Variants of a minibinder against an Omp19 domain-containing protein

The target is an alkaline proteinase inhibitor/outer membrane lipoprotein Omp19 domain-containing protein from Alphaproteobacteria.

Target sequence: MAIFFERRPHWLRFCLVAAASASAPLAYAAGSTDASGRYSILREGDKDTGCMLTLDARTRGRAGLKAQLAPACRDNGVVIFDPVGWGLDRGRLVLTARKGHKAHFDKGADGVWRRDDKEGKALGLRPL

Starting binder sequence: SLADDQAMAEWVELNYQNLLREYEAFRASGGRSNALVEMLQDAVGPSPNLSDEEAGREMEDILREFERRYRRLRRRIRRALAA

Here is the predicted structure of the unmutated complex.
């Protein structure tokens, strides 16, 4: 009479490793740093407004990560919006105004973030 | 830094004057300027259906906010120069 002791531990180790791997990278990497940098702000037809926006991944404030409009910006609509914060939300770039208004952008195949067309007039963020 | 605050104060002042001109043109038109309403609709965010009266009040609030920012920047600059 032969008694075989079955050992089941190695596929349990795979499950634990996979679970740990799946949770950690998405929580940190998906957010902020992929879209940080400097951008030109574009109007319809990719017309440059002359406004530059910096999306900083290192500084966090009340409105999310710090967004800073360059002092040379003279586009009235951009000036009035007054972006101060940003973040990524499920692959969309979100700008937050000083007054709390939000604008949502989808990344195009050309690398330009373009405003959700249901929100209003065309606006784009072109990486510099 | 002091130089950054000086640049920002100049930017706030220039944009305040530009926005004030738009508001004064709106007032001079009897509160019926397409330019003011279009400018507010160009602002990033939802494109609200603003009445002329609502557009005027929104611009007044914006102008007051710019004035408050300018005063804060000027005070900060004065303190830095006095140190």
């Amino acid at each position: 009479m032969a008694i075989f002791f079955e050992r089941r531990p190695h596929w349990l180790r795979f499950c634990l490793v996979a679970a740990a791997s799946a949770s950690a990278p998405l929580a940190y990497a998906a957010g902020s740093t992929d879209a940080s940098g400097r951008y030109s702000i574009l109007r319809e037809g990719d017309k440059d407004t002359g406004c530059m926006l910096t999306l900083d991944a290192r500084t966090r404030g009340r409105a999310g990560l710090k967004a800073q409009l360059a002092p040379a910006c003279r586009d009235n609509g951009v000036v009035i919006f007054d972006p101060v914060g940003w973040g990524l939300d499920r692959g969309r770039l979100v700008l937050t105004a000083r007054k709390g208004h939000k604008a949502h952008f989808d990344k195009g195949a050309d690398g330009v973030w373009r405003r959700d067309d249901k929100e209003g007039k065309a606006l784009g963020l072109r990486p510099l | 830094s002091l130089a950054d605050d000086q640049a920002m104060a100049e930017w706030v002042e220039l944009n305040y004057q530009n926005l004030l001109r738009e508001y004064e043109a709106f007032r001079a038109s009897g509160g019926r300027s397409n330019a003011l309403v279009e400018m507010l609709q160009d602002a990033v965010g939802p494109s609200p259906n603003l009445s002329d009266e609502e557009a005027g009040r929104e611009m007044e609030d914006i102008l007051r906010e710019f004035e408050r920012r300018y005063r804060r920047l000027r005070r900060r600059i004065r303190r830095a120069l006095a140190a």

All structures and changes in binding described here are computed predictions, and none has been measured.

The first mutant carries D61E, in helix 3 of the binder, where Asp61 only grazes the target's Lys99. Predicted affinity is about the same as that of the parent, meaning the best design so far, here the starting sequence. Glu61 keeps the negative charge and, despite its longer reach, has the same marginal contact with Lys99. The substitution is not kept.

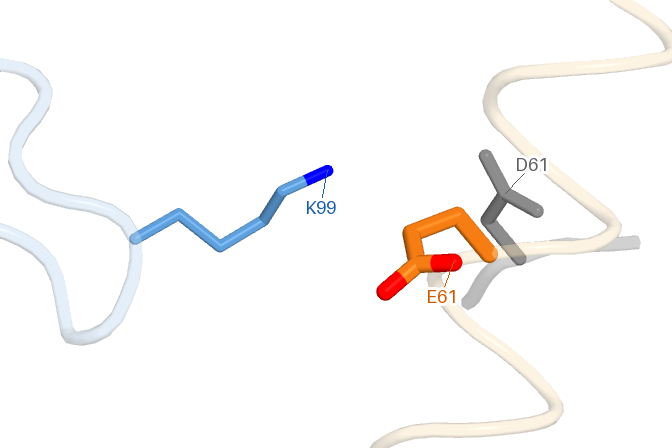
D61E beside target Lys99, with the old side chain in gray, the new one in orange and the target's residues in blue. Here and below, any dashes link polar atoms that lie close in one sampled model; the text counts only contacts that most of the models share.

In helix 2, binder Asp42 forms a salt bridge with target Lys121 and a backbone hydrogen bond to Arg43. Replacing it with an aromatic residue, D42F, lowers predicted affinity. Phe42 lies against target Arg43, Gly77, Val78, Lys121 and Leu123, and its backbone bonds to Arg115. The binder shifts, so that its Ala43 meets target Phe81 while its Val44 leaves Phe81 and Ala103. The new packing apparently does not repay the lost charge pair and the displacement, and Asp42 stays.

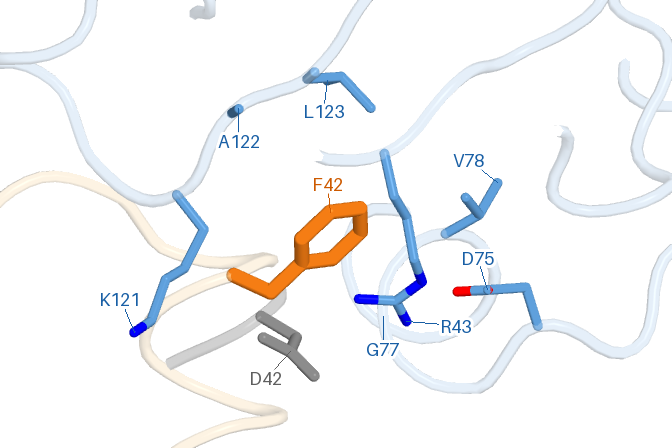
D42F among target Arg43, Asp75, Gly77, Val78, Lys121, Ala122 and Leu123.

L19I moves the branch point of a helix 1 side chain that rests on target Ile80. The mutant is roughly level with the parent in predicted affinity and is set aside. Ile19 makes only faint contact with Ile80, binder Leu40 loses Ile80, and binder Val44 loses target Phe81 and Ala103. Some loosening of this hydrophobic packing seems to be tolerated.

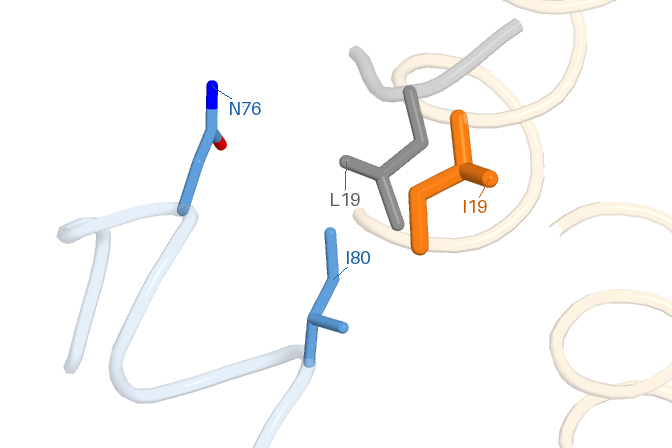
L19I with target Asn76 and Ile80.

Binder Asn18, also in helix 1, hydrogen bonds to target Asn76. With N18Y, predicted affinity is lower. Tyr18 still bonds to Asn76 and also leans against it, and binder Glu38 gains a salt bridge with target Lys121. These contacts do not explain the decline, and the parent is unchanged.

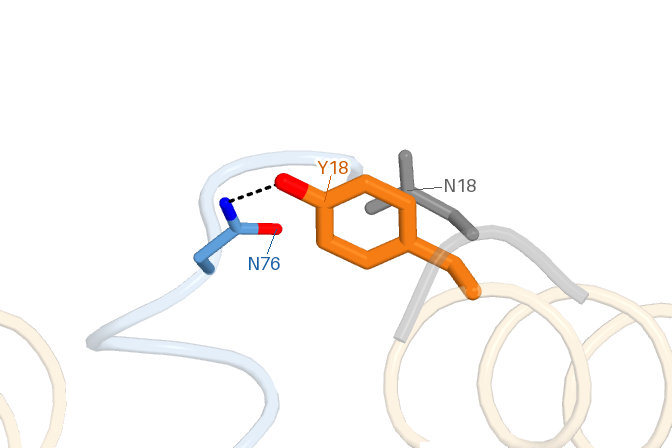
N18Y next to target Asn76.

N15H puts an imidazole ring in place of a helix 1 amide that sits against target Val79. Predicted affinity falls below the parent's. His15 keeps the Val79 contact and hydrogen bonds to the backbone of target Cys73, but binder Asn18 loses its bond to Asn76 and binder Val44 parts from Ala103. The larger ring may be hard to fit without disturbing other contacts. Asn15 is retained.

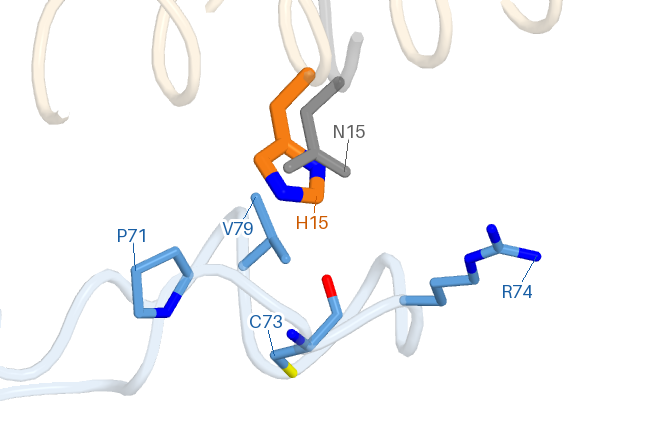
N15H with target Pro71, Cys73, Arg74 and Val79.

D61Q removes the charge from binder Asp61, on the fringe of target Lys99. It makes no appreciable difference to predicted affinity and is not carried forward. Gln61 has no consistent partner on the target, and the contacts of binder Leu40 with Ile80 and binder Val44 with Ala103 lapse. Together with D61E, this suggests that position 61 contributes little to the interface.

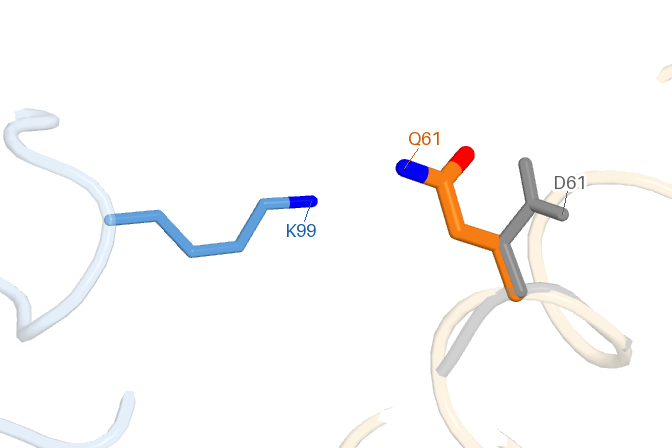
D61Q near target Lys99, with the old binder overlaid on the new pose.

N18G removes the binder side chain that hydrogen bonds to target Asn76. The mutant has lower predicted affinity and is dropped. Gly18 makes no lasting contact with the target, and glycine also tends to destabilize a helix. Since tyrosine keeps a hydrogen bond here and still falls short, that bond is probably only part of what suits asparagine to the site.

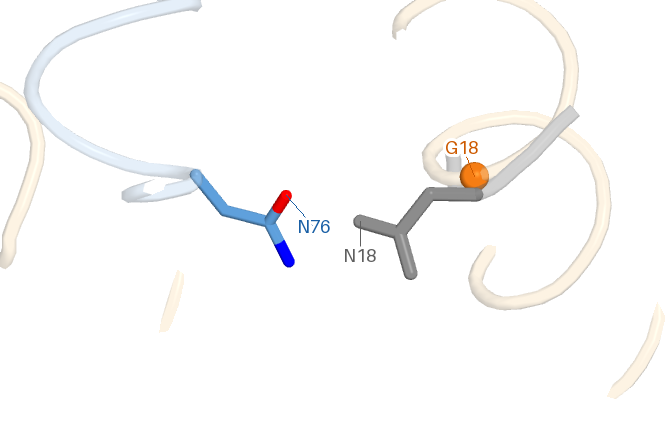
N18G next to target Asn76.

From helix 3, binder Ile62 presses against target Ile80. Exchanging it for a larger aromatic residue, I62Y, gives lower predicted affinity. Tyr62 contacts Ile80 and Lys99 and hydrogen bonds to the Ile80 backbone, but the binder moves. Its Met39 loses Ile80, its Asp42 loses the backbone bond to Arg43, and its Val44 trades target Phe81 for His101. The ring is probably too bulky for the original arrangement, and Ile62 stays.

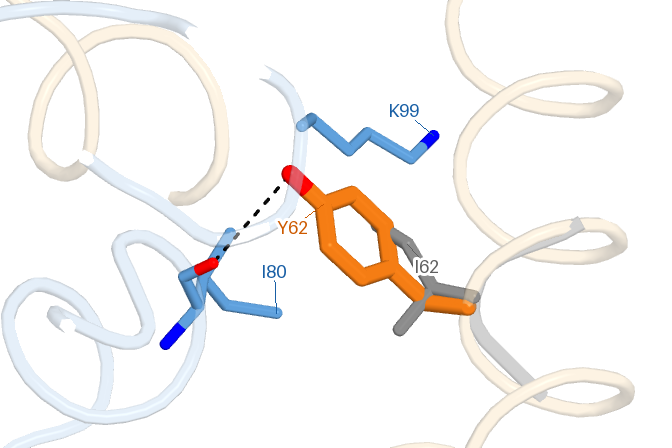
I62Y with target Ile80 and Lys99, the old binder overlaid on the new pose.

L14V shortens binder Leu14, a helix 1 residue with no stable contact on the target. Predicted affinity is higher, and this mutant becomes the parent. Val14 sits against target Arg74. Binder Asn15 gains a hydrogen bond to the Cys73 backbone and binder Pro46 reaches His101, while the bonds from binder Trp11 to the Pro71 backbone and from binder Asn18 to Asn76 disappear. The compact side chain may let helix 1 settle more favorably along the target loop that holds Cys73 and Arg74.

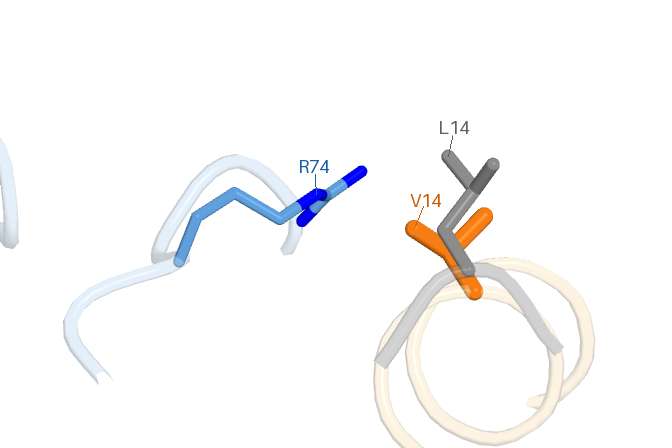
L14V beside target Arg74.

F66L replaces a helix 3 ring that lies on target Val79 with a smaller aliphatic group. Against the new parent, predicted affinity is essentially unchanged. Leu66 has no persistent target contact, and binder Asp42 no longer rests on target Arg43. The ring's contact with Val79 therefore looks dispensable, although the parent keeps Phe66.

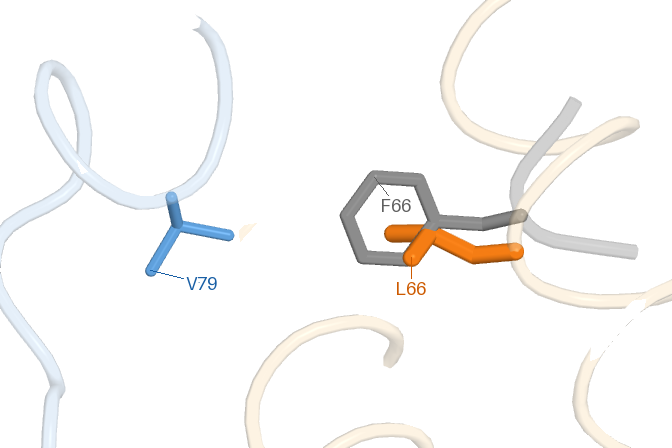
F66L with target Val79.

Binder Met59, in helix 3, just brushes target Ile80, and M59F makes it aromatic. The result is lower predicted affinity. Phe59 makes fuller contact with Ile80 and binder Trp11 picks up target Leu69, but binder Val44 and Pro46 lose Leu123 and His101, respectively. A rigid ring here may unsettle the end of helix 2 and the loop after it. The substitution is discarded.

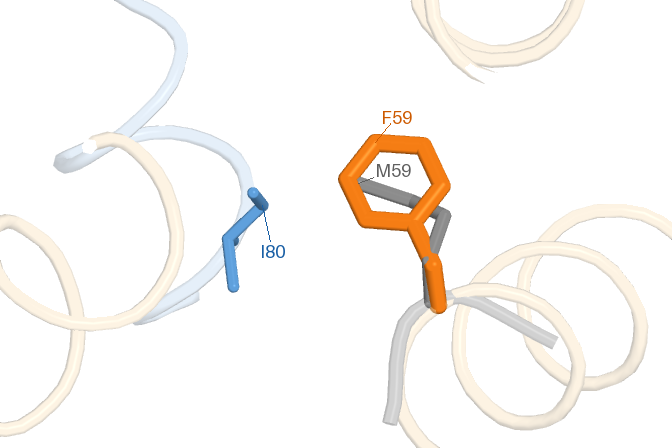
M59F beside target Ile80.

P46L alters the binder loop after helix 2, where Pro46 touches target His101. Predicted affinity stays about where it was, and the parent stands. Leu46 gives up His101 for a glancing contact with target Ile80, which suggests that neither the proline ring nor its His101 contact is essential.

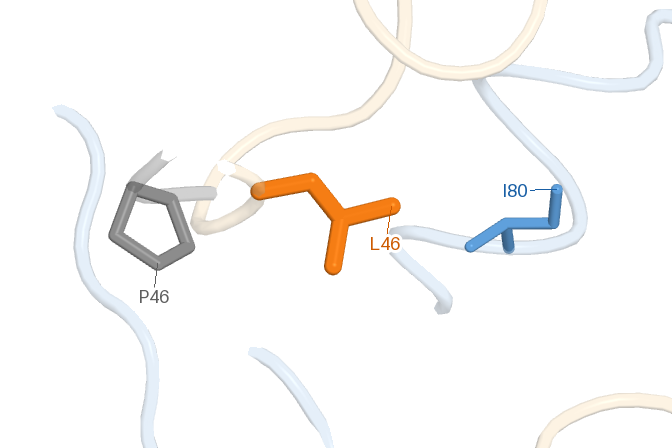
P46L and target Ile80, with the old binder overlaid on the new pose.

L19E introduces a carboxylate where binder Leu19 lies against target Asn76 and Ile80. Predicted affinity is far lower. The mutant cannot be placed reliably on the target, so its contacts are unknown. Isoleucine is tolerated at this position, which points to the cost of burying a charge against hydrophobic Ile80 as the likely cause. Leu19 is retained.

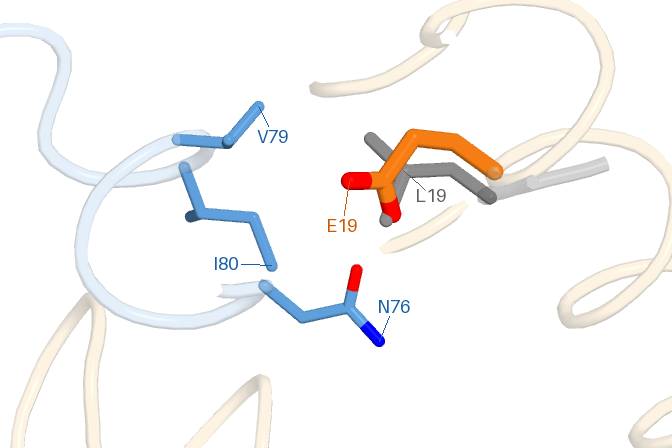
L19E with target Asn76, Val79 and Ile80, the mutant overlaid on the parent's pose.

Binder Trp11, in helix 1, covers target Pro71 and Val79 and hydrogen bonds to the Cys73 backbone. With the smaller ring of W11F, predicted affinity is higher, so Phe11 joins Val14 in the parent. Phenylalanine cannot donate that hydrogen bond, but it fits against Pro71, Cys73 and Val79. The shape of the nonpolar fit appears to matter more here than the bond from the indole.

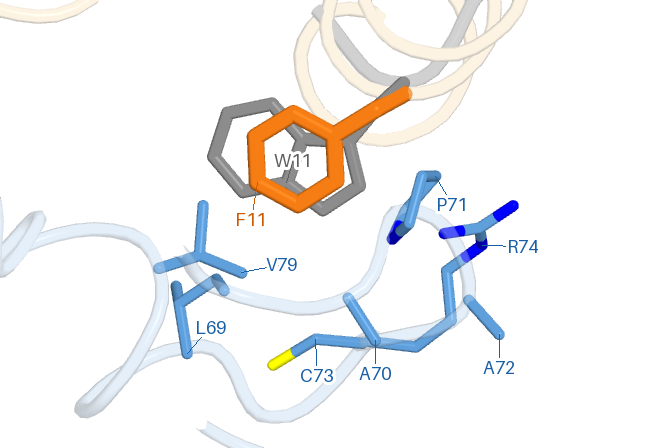
W11F among target Leu69, Ala70, Pro71, Ala72, Cys73, Arg74 and Val79.

N15D turns an amide into an acid of nearly the same shape, at a position where binder Asn15 bonds to the target's Cys73 backbone and touches Val79. Predicted affinity drops far below the parent's, and the mutant is dropped. Asp15 still meets Val79 but loses the hydrogen bond. Binder Phe11 comes away from Cys73 and Val79, and binder Ala7 from Pro71, although binder Asp42 gains a salt bridge with Arg43. A charged side chain with no hydrogen to donate probably sits poorly against this backbone and loosens helix 1.

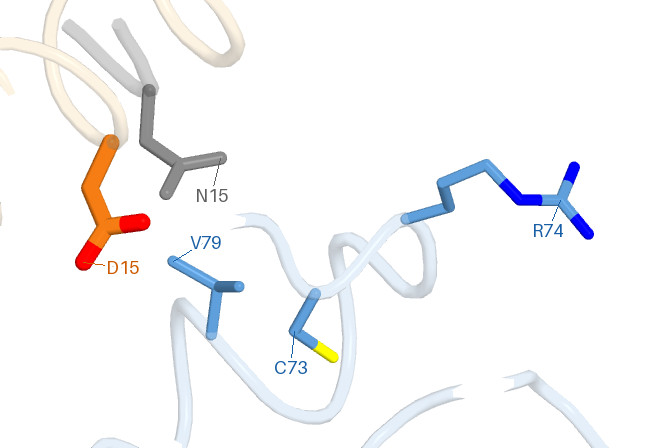
N15D with target Cys73, Arg74 and Val79.

M59R places a long, positively charged side chain where binder Met59 lightly meets target Ile80. This mutant has much lower predicted affinity, and Met59 stays. No dependable model of the complex emerges, so there are no contacts to interpret. Given the result with phenylalanine, the position may need a flexible nonpolar residue, perhaps as much for the binder's own packing as for the interface.

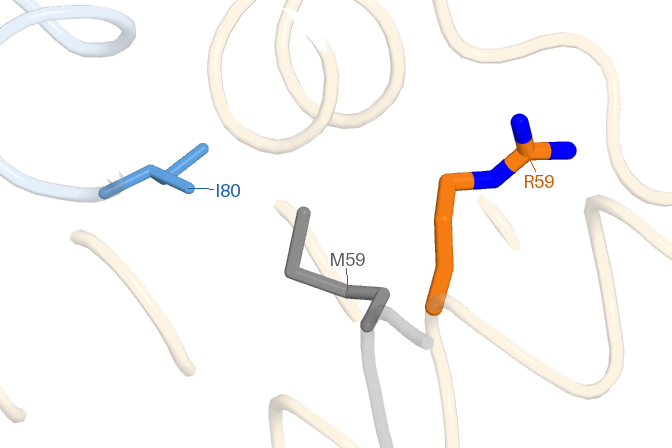
M59R near target Ile80, with the mutant overlaid on the parent's pose.

N15I swaps binder Asn15, with its Cys73 backbone bond and Val79 contact, for a branched hydrophobic residue. Predicted affinity is lower by a wide margin, and the parent is unchanged. Ile15 touches target Val79 but cannot make the hydrogen bond, and binder Ala7 loses target Pro71. Histidine makes such a bond and is also disfavored, so the site seems to need both the donor group and the small size of asparagine.

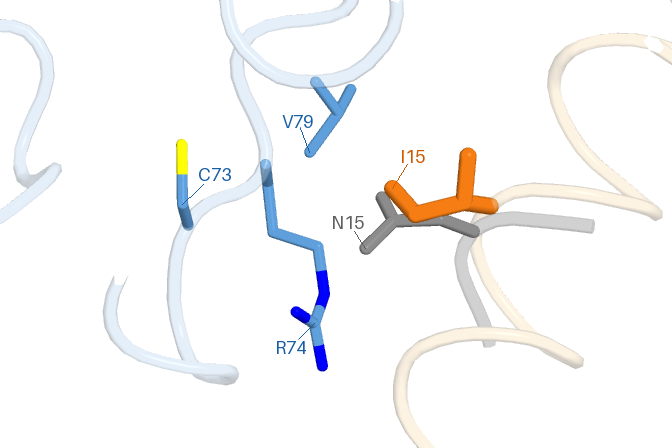
N15I with target Cys73, Arg74 and Val79.

V44Y enlarges binder Val44, at the end of helix 2, which in the current parent makes only a backbone hydrogen bond to target Arg115. Predicted affinity comes out higher, and the substitution is kept. Tyr44 lies against target Ile80 and His101. Binder Asp42 moves its salt bridge from Lys121 to Arg43 and gains a backbone bond to Arg115, though it also nears the like-charged Asp75, and binder Gly45 loses its backbone bond to Arg115. The ring probably covers surface that valine leaves open, and the rearrangement around Asp42 may also contribute.

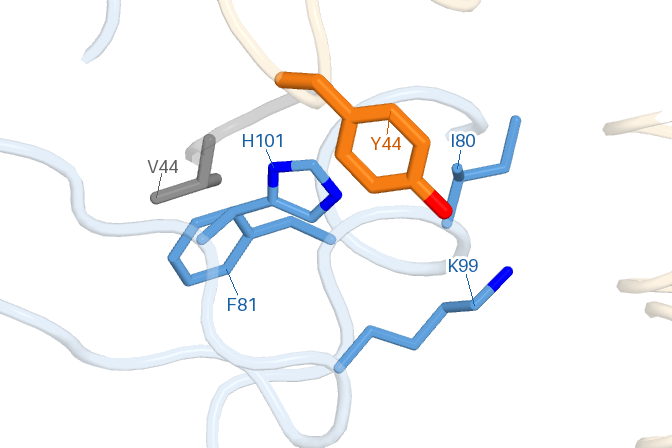
V44Y with target Ile80, Phe81, Lys99 and His101, the old binder overlaid on the new pose.

The best design of the series combines W11F, L14V and V44Y. Its predicted affinity is far higher than that of the starting binder, and its interface is modelled with confidence.

Final binder sequence: SLADDQAMAEFVEVNYQNLLREYEAFRASGGRSNALVEMLQDAYGPSPNLSDEEAGREMEDILREFERRYRRLRRRIRRALAA

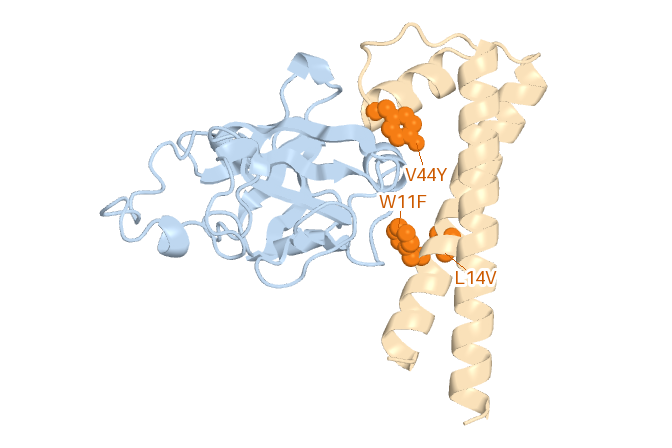
The whole final complex, with the target in pale blue, the binder in pale orange and the side chains that differ from the start as orange spheres.

The predictions favor a binder that surrounds the target's Val79 and Ile80 with well-fitted, mostly nonpolar side chains. Binder Leu19, Met39, Leu40, Ala43, Tyr44 and Ile62 gather around Ile80, with tyrosine preferred to valine at 44, where it also reaches target His101. Along the target loop from Pro71 to Arg74, helix 1 does best with phenylalanine at 11, a compact valine at 14, and asparagine at 15 to bond to the Cys73 backbone. Asparagine is also preferred to tyrosine or glycine at 18, although its bond to Asn76 is absent from the final model.

Around this center, the predictions favor aspartate over phenylalanine at binder position 42, among the target's basic Arg43, Arg115 and Lys121. Binder Glu58 and Arg69 form modelled salt bridges with target Lys99 and Asp82, but no mutant tests them. Binder positions 46, 61 and 66 tolerate the substitutions tried.

What the predictions disfavor most is an acid at binder position 19, arginine at 59, and an acidic or hydrophobic replacement for Asn15. New rings at 15, 18, 42, 59 and 62 are also best avoided, since each adds local contact and yet lowers predicted affinity.